Interviewer: The target is UPF0102 protein FJ311_13250, from Rhodospirillales.

Target sequence: MSGRAAELVALLLLTLKGYRVLARRFSIGAGTGAGEVDVIARRGHTLAFVEVKSRPDLNTAAESIRPDQRRRIARAADAFVAKRPGLRDCQVRFDAILVAPGRWPRHVPNAWRADE

Starting nanobody, numbered sequentially: QVQLVESGGGLVQAGGSLRLSCAASGYTFDDYIVGWFRQAPGKEREGVAAMSGGSGITLYADSVKGRFTISRDKGKNTVYLQMDSLKPEDTATYYCAAPDLAGTLLEYKHWGQGTQVTVSS

Backbone model:
Amino acid sequence: MSGRAAELVALLLLTLKGYRVLARRFSIGAGTGAGEVDVIARRGHTLAFVEVKSRPDLNTAAESIRPDQRRRIARAADAFVAKRPGLRDCQVRFDAILVAPGRWPRHVPNAWRADE
Amino acid sequence: QVQLVESGGGLVQAGGSLRLSCAASGYTFDDYIVGWFRQAPGKEREGVAAMSGGSGITLYADSVKGRFTISRDKGKNTVYLQMDSLKPEDTATYYCAAPDLAGTLLEYKHWGQGTQVTVSS
């Protein structure tokens, strides 16, 4: 499954769950990997920064997000909120969406905390 | 200007089937995600099924998976929701909606007027 297809599945899932998607493939540093996140979405007072992981199946323990990727997502989250004062009342959440061919995607809210 | 018109609702007994249609004008489905939503009296609107216009990727709410099927007719710019094995809990006004895929923002901005589905026990 291509990265574009997995992202689209994640967008569909989030919209079905009532999220408003604010950004896709948000990055800082012009794609240098300094900070990036696959999807940014809001529902009520929750602001979710979502990493989409494409897997051969959904039963693997590898659904955890690696520490270096967590740092990149956290930097992207800080930059996104810094420029958008209306989001400062939102509770920031870091999520994962796991996608596998032929399987229902799995949304993992609060997959990690920014200080982990 | 995008316009969406739902049709195909009605009264049906539990276990029955209905097919809803969403006819679109003023846009091309290729880049849009089209969704079906429903709202029962006293309840919040919920997402039922969605598909990408270009890739044909589909997704369903857990409550309808295996019973409902979203599809499209590429030549008619129309999206369908086939609803089988209907239950009284499926009673709601059904809406189709299309997001405006502008840059970094995705939200459902284009909605139809809705079509009523009533499932009697």
């Amino acid at each position: 499954m291509s990265g574009r297809a997995a992202e689209l599945v994640a967008l569909l899932l989030l919209t079905l769950k009532g999220y408003r998607v604010l950004a896709r493939r948000f990055s800082i540093g012009a794609g240098t990997g300094a900070g990036e996140v696959d999807v940014i979405a809001r529902r009520g007072h929750t602001l979710a920064f979502v990493e989409v992981k494409s897997r051969p199946d959904l039963n693997t323990a590898a659904e955890s997000i690696r520490p270096d990727q967590r740092r990149r997502i956290a930097r992207a989250a800080d930059a996104f909120v810094a420029k958008r004062p209306g989001l400062r009342d939102c509770q920031v959440r870091f999520d994962a969406i796991l996608v596998a061919p032929g399987r229902w995607p799995r949304h993992v809210p609060n997959a990690w905390r920014a200080d982990e | 200007q995008v316009q969406l018109v739902e049709s195909g609702g009605g009264l049906v007994q539990a276990g029955g089937s209905l097919r809803l249609s969403c006819a679109a004008s003023g846009y091309t489905f290729d880049d849009y995600i089209v969704g079906w939503f429903r709202q029962a009296p006293g309840k919040e609107r919920e997402g039922v099924a969605a598909m990408s216009g270009g890739s044909g990727i589909t997704l369903y709410a857990d409550s309808v998976k295996g019973r409902f099927t979203i599809s499209r007719d590429k030549g008619k710019n129309t999206v369908y929701l086939q609803m089988d094995s209907l239950k009284p809990e499926d009673t709601a006004t059904y809406y189709c909606a299309a997001p405006d895929l502008a840059g970094t923002l995705l939200e459902y901005k284009h909605w139809g007027q809705g079509t009523q589905v009533t499932v009697s026990s």

Designer: All structures and binding effects here are predictions, not measurements.

Interviewer: The first trial makes P99->L and K109->E in the binder's CDR3 loop. What happens?

Designer: The pair gives a predicted gain and is carried forward. The starting design has no reliable placement on the target, but now L99 rests against target V21, and E109 forms a salt bridge with target R20. Both pairings make chemical sense, hydrophobic with hydrophobic and acid with base, so neither can take the credit alone.

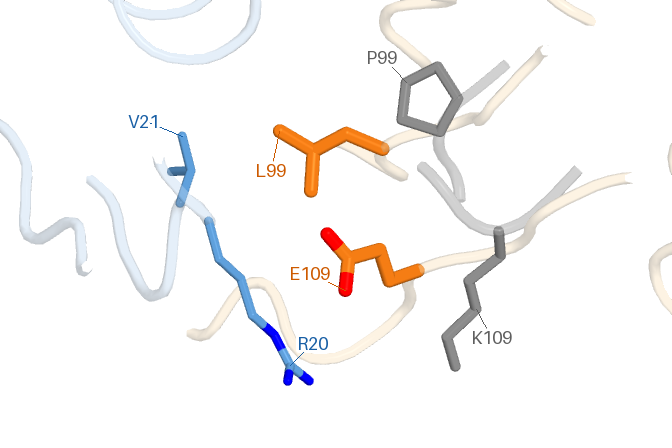
P99->L and K109->E beside target R20 and V21, with old side chains gray, new ones orange and target residues blue. These views use one predicted model apiece and draw its polar contacts as dashes; some don't hold up in repeat predictions, and the text doesn't count them.

Interviewer: What about L106->N with E109->L, also in CDR3?

Designer: That is a predicted loss. In the best design so far, L106 lies along target V21 through R24, with a backbone hydrogen bond to L22. The variant cannot be placed reliably, perhaps because it gives up both that hydrophobic side chain and the charge facing target R20.

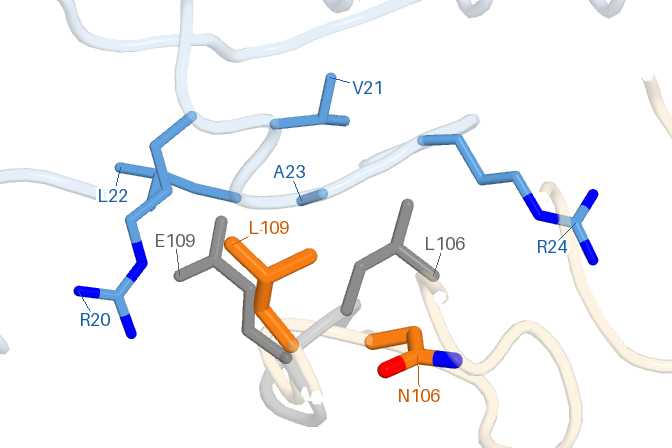
L106->N and E109->L laid onto the earlier pose, with target R20 through R24.

Interviewer: And I57->N in CDR2 with G103->E in CDR3?

Designer: A loss is predicted, and the binder sits differently. I57 contacts A5, L8 and L12 on a target helix, whereas N57 meets target W104. G103 grazes target R24, but E103 finds no lasting partner. Asparagine probably suits that hydrophobic helix poorly, though either mutation could be responsible.

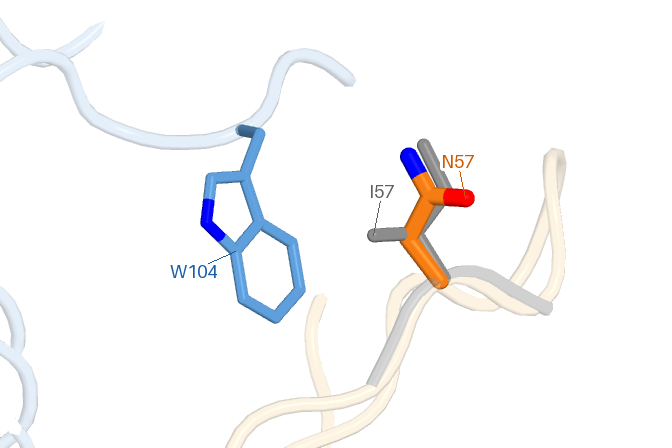
I57->N near target W104, with the old binder laid onto the new pose.

Interviewer: How does F29->S in CDR1 fare?

Designer: It brings a predicted gain, and it stays. Neither side chain holds a contact with the target, so the effect appears indirect. Binder D31 gains salt bridges to target R4 and R24, and binder L101 reaches target L11. Removing the bulky ring may let the loops settle differently.

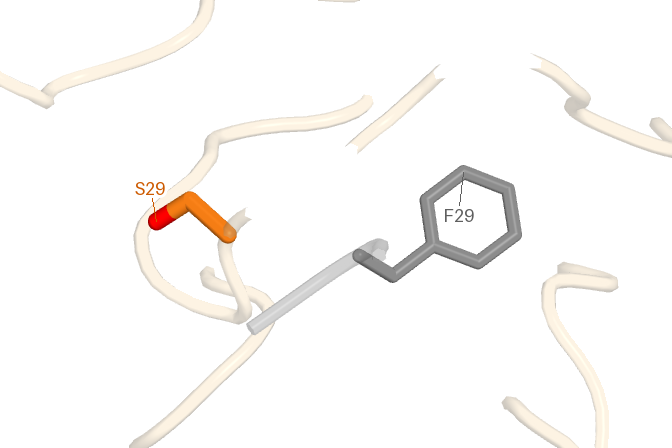
F29->S, with the old binder laid onto the new pose and no target residue close enough to draw.

Interviewer: What comes of I33->T in CDR1 with Y108->F in CDR3?

Designer: A large predicted loss, leaving no dependable pose. Beforehand, I33 nestles against target L11 and L12, while Y108 only brushes target R20. A smaller, polar threonine facing those leucines is the likelier cause, but this trial cannot separate the two.

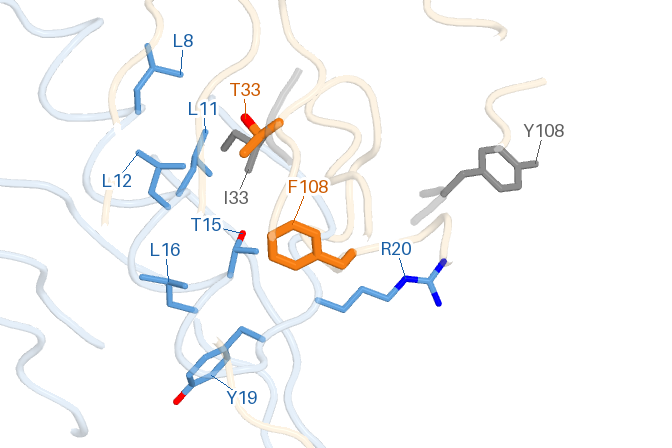
I33->T and Y108->F laid onto the earlier pose, with target L8, L11, L12, T15, L16, Y19 and R20.

Interviewer: Suppose CDR3 takes T104->A and L106->P.

Designer: The prediction is a loss. T104 contacts target F26 and hydrogen-bonds to target R24, backbone to backbone; A104 does neither. P106 keeps only a faint touch on target L22, and binder S52 and I57 let go of target L8 and A5, respectively. Proline has no backbone NH to donate, so it may disrupt pairing along the target's strand, although alanine could also contribute.

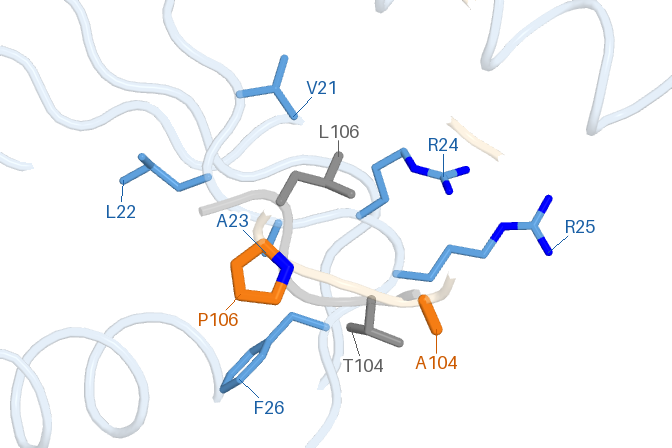
L106->P and T104->A with target V21 through F26.

Interviewer: What does I33->V do alone?

Designer: It produces a predicted loss. Valine still reaches target L12 but no longer L11. Since it is hydrophobic too, and just one carbon smaller, this position seems to need isoleucine's reach as well as its nonpolar character.

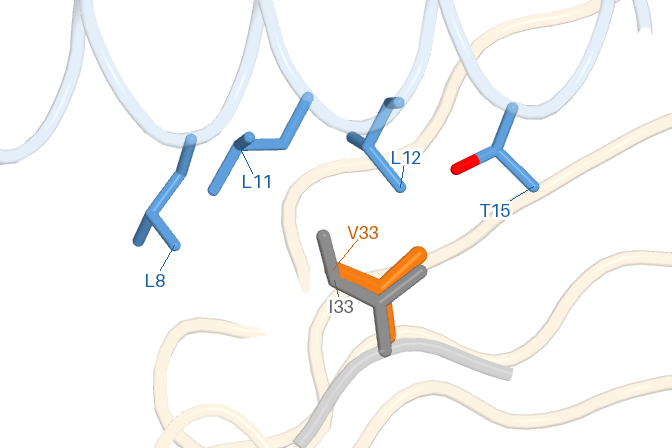
I33->V with target L8, L11, L12 and T15.

Interviewer: And L106->E?

Designer: Here the predicted loss is large. Glutamate finds a salt bridge with target R84 but abandons leucine's contacts along the strand, including the hydrogen bond to target L22. Binder D31 and T104 lose their bonds to target R24, and binder S52 leaves target L8. The new charge pair apparently cannot repay all that.

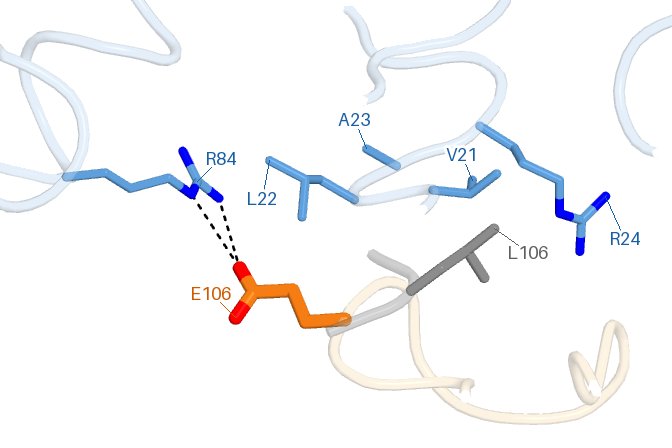
L106->E with target V21 through R24 and R84.

Interviewer: How about L106->N by itself?

Designer: This also comes out as a predicted loss. Asparagine has no persistent target contact. Binder F37, in the framework, picks up target L16, but binder D31, S52 and L101 part from target R24, L8 and L11, respectively. The substitutions at 106 together suggest that leucine anchors the loop and helps position the wider interface.

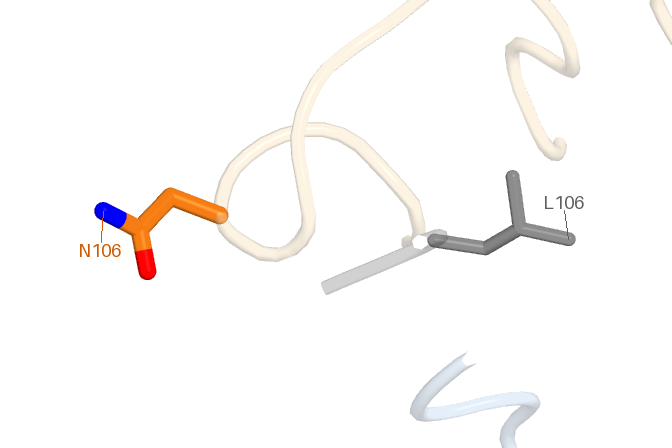
L106->N, with the old binder laid onto the new pose and no target residue near enough to show.

Interviewer: And Y108->F by itself?

Designer: Predicted binding is essentially unchanged, so the best design so far keeps tyrosine. Its glancing contact with target R20 disappears with phenylalanine, suggesting that the hydroxyl adds little. This also points toward I33->T as the main trouble in the earlier pair.

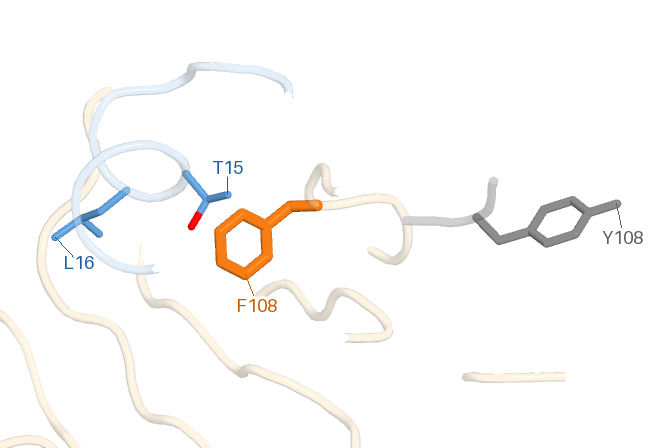
Y108->F with target T15 and L16, the old binder laid onto the new pose.

Interviewer: What follows from S55->D in CDR2 with Y108->E?

Designer: A large predicted gain makes this the best design so far. Where S55 only skims target L8, D55 sits against it and forms a salt bridge with target R4. E108 turns a marginal contact with target R20 into close packing and a salt bridge. Binder L106 loses contact with target A23 and R24, but matching acids to arginines plausibly outweighs that. Each mutation's share is unknown.

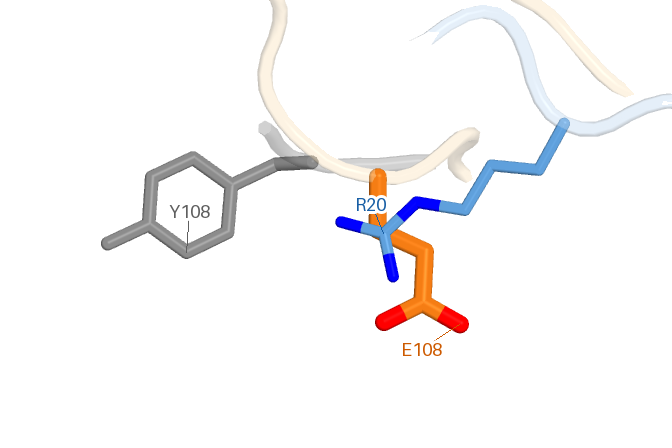
Y108->E with target R20.

Interviewer: From there, what about S52->K and D55->Y, both in CDR2?

Designer: They cause a large predicted loss, and the pose becomes uncertain. S52 and D55 both lie against target L8 beforehand. Tyrosine removes the acid paired with target R4, while lysine adds length and positive charge nearby, and either could upset the fit.

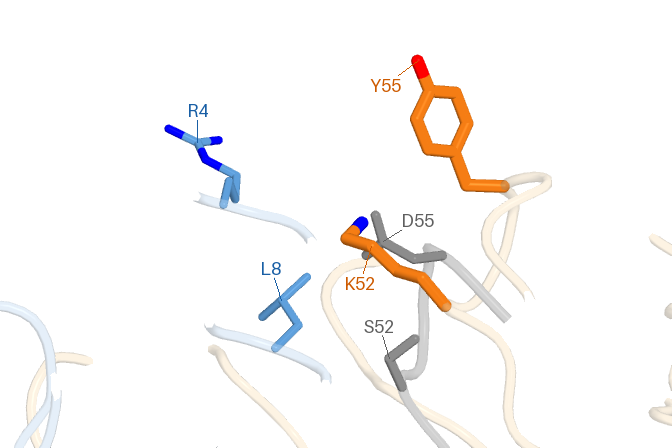
D55->Y and S52->K with target R4 and L8.

Interviewer: How do D55->E and G103->V compare with the best design so far?

Designer: They amount to a large predicted loss. The local contacts don't explain it: E55 retains target R4 and L8, and V103 grazes target R24 as glycine does. Elsewhere, binder E109 gains contact with target R20, but binder D31, L101 and T104 lose target R24, L11 and F26, respectively. The longer acid or the loss of glycine's flexibility may shift the loops.

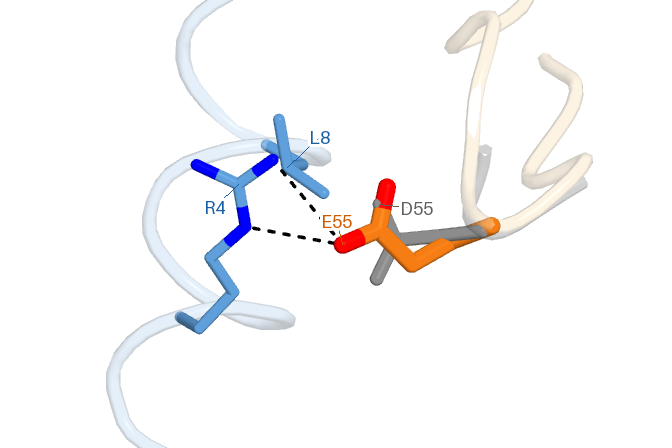
D55->E with target R4 and L8.

Interviewer: What is the effect of L59->P in CDR2?

Designer: A large loss is predicted. L59 fills a hydrophobic patch formed by target L12, L13, L16, W104 and P105, and with proline no convincing pose emerges. Proline probably sacrifices that packing and may distort the binder's own backbone.

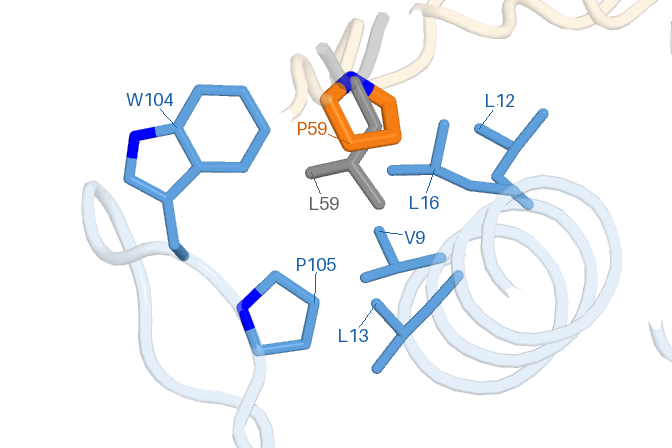
L59->P with target V9, L12, L13, L16, W104 and P105.

Interviewer: And A50->D in CDR2 together with T104->I?

Designer: The result is a large predicted loss, with no settled placement. A50 tucks against target L12 and L16, where burying a charge should be costly. T104 engages target R24 and F26, though, so its replacement may share the blame.

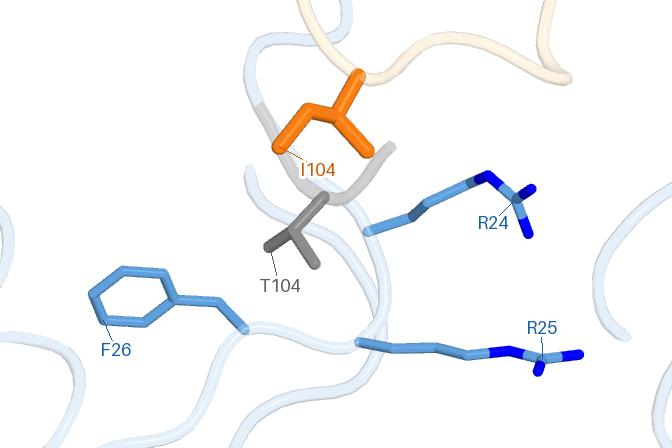
T104->I laid onto the earlier pose, with target R24, R25 and F26.

Interviewer: What happens with S52->R alone?

Designer: It leads to a large predicted loss. Arginine still contacts target L8, but the salt bridges from binder D31 to target R4 and R24 vanish, as does the one from binder D55 to R4. A long, positive side chain may crowd the site or compete for those acids, which would fit the lysine variant too.

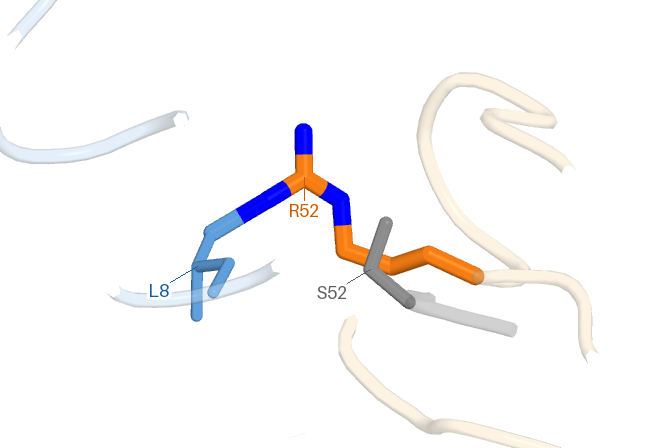
S52->R with target L8.

Interviewer: How does G53->F in CDR2 turn out?

Designer: It yields a predicted gain and is kept. Neither glycine nor phenylalanine touches the target consistently, so the contacts offer no explanation.

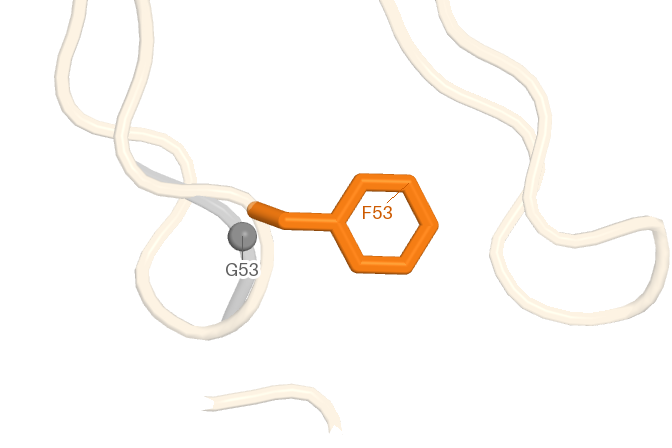
G53->F, with no target residue close enough to draw.

Interviewer: Which design is best overall?

Designer: The one carrying F29->S, G53->F, S55->D, P99->L, Y108->E and K109->E. It shows a large predicted gain over the start and a confidently modelled interface.

Its sequence: QVQLVESGGGLVQAGGSLRLSCAASGYTSDDYIVGWFRQAPGKEREGVAAMSFGDGITLYADSVKGRFTISRDKGKNTVYLQMDSLKPEDTATYYCAALDLAGTLLEEEHWGQGTQVTVSS

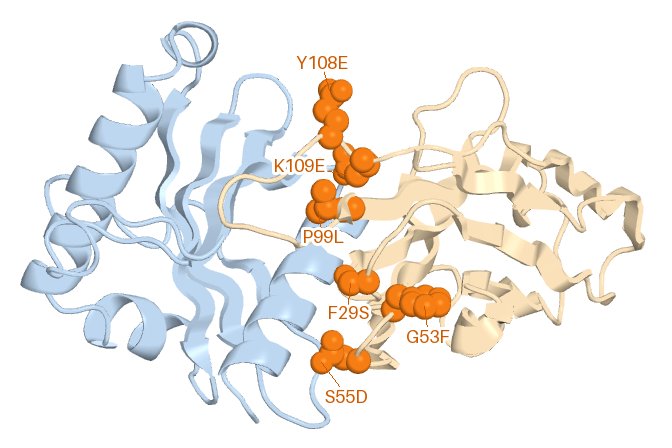
The whole final complex, target pale blue and binder pale orange, with side chains that differ from the start as orange spheres.

Interviewer: What does this target want from a binder?

Designer: The predictions favor hydrophobic cover for the target's leucine-rich helix. Binder I33, I57, L59 and L101 provide it, alongside small residues at A50 and S52.

Along the target's strand, they favor leucines at binder 99 and 106 against target V21, with the backbones of binder L106 and T104 hydrogen-bonded to target L22 and R24.

Around that core, they favor acids facing arginines: binder D31 and D55 with target R4, and binder E108 with target R20, which E109 no longer holds in the final model. Binder S29 and F53 are also favored, despite lacking steady contacts.

The predictions argue against shortening binder I33, putting polar side chains at 106, placing proline at 59 or adding a bulky positive residue at 52. Paired mutations suggest, less certainly, avoiding polar residues at 33 and 57, charge at 50, proline at 106 and replacements for G103. A new salt bridge looks worthwhile only when the hydrophobic packing and backbone pairing largely survive it.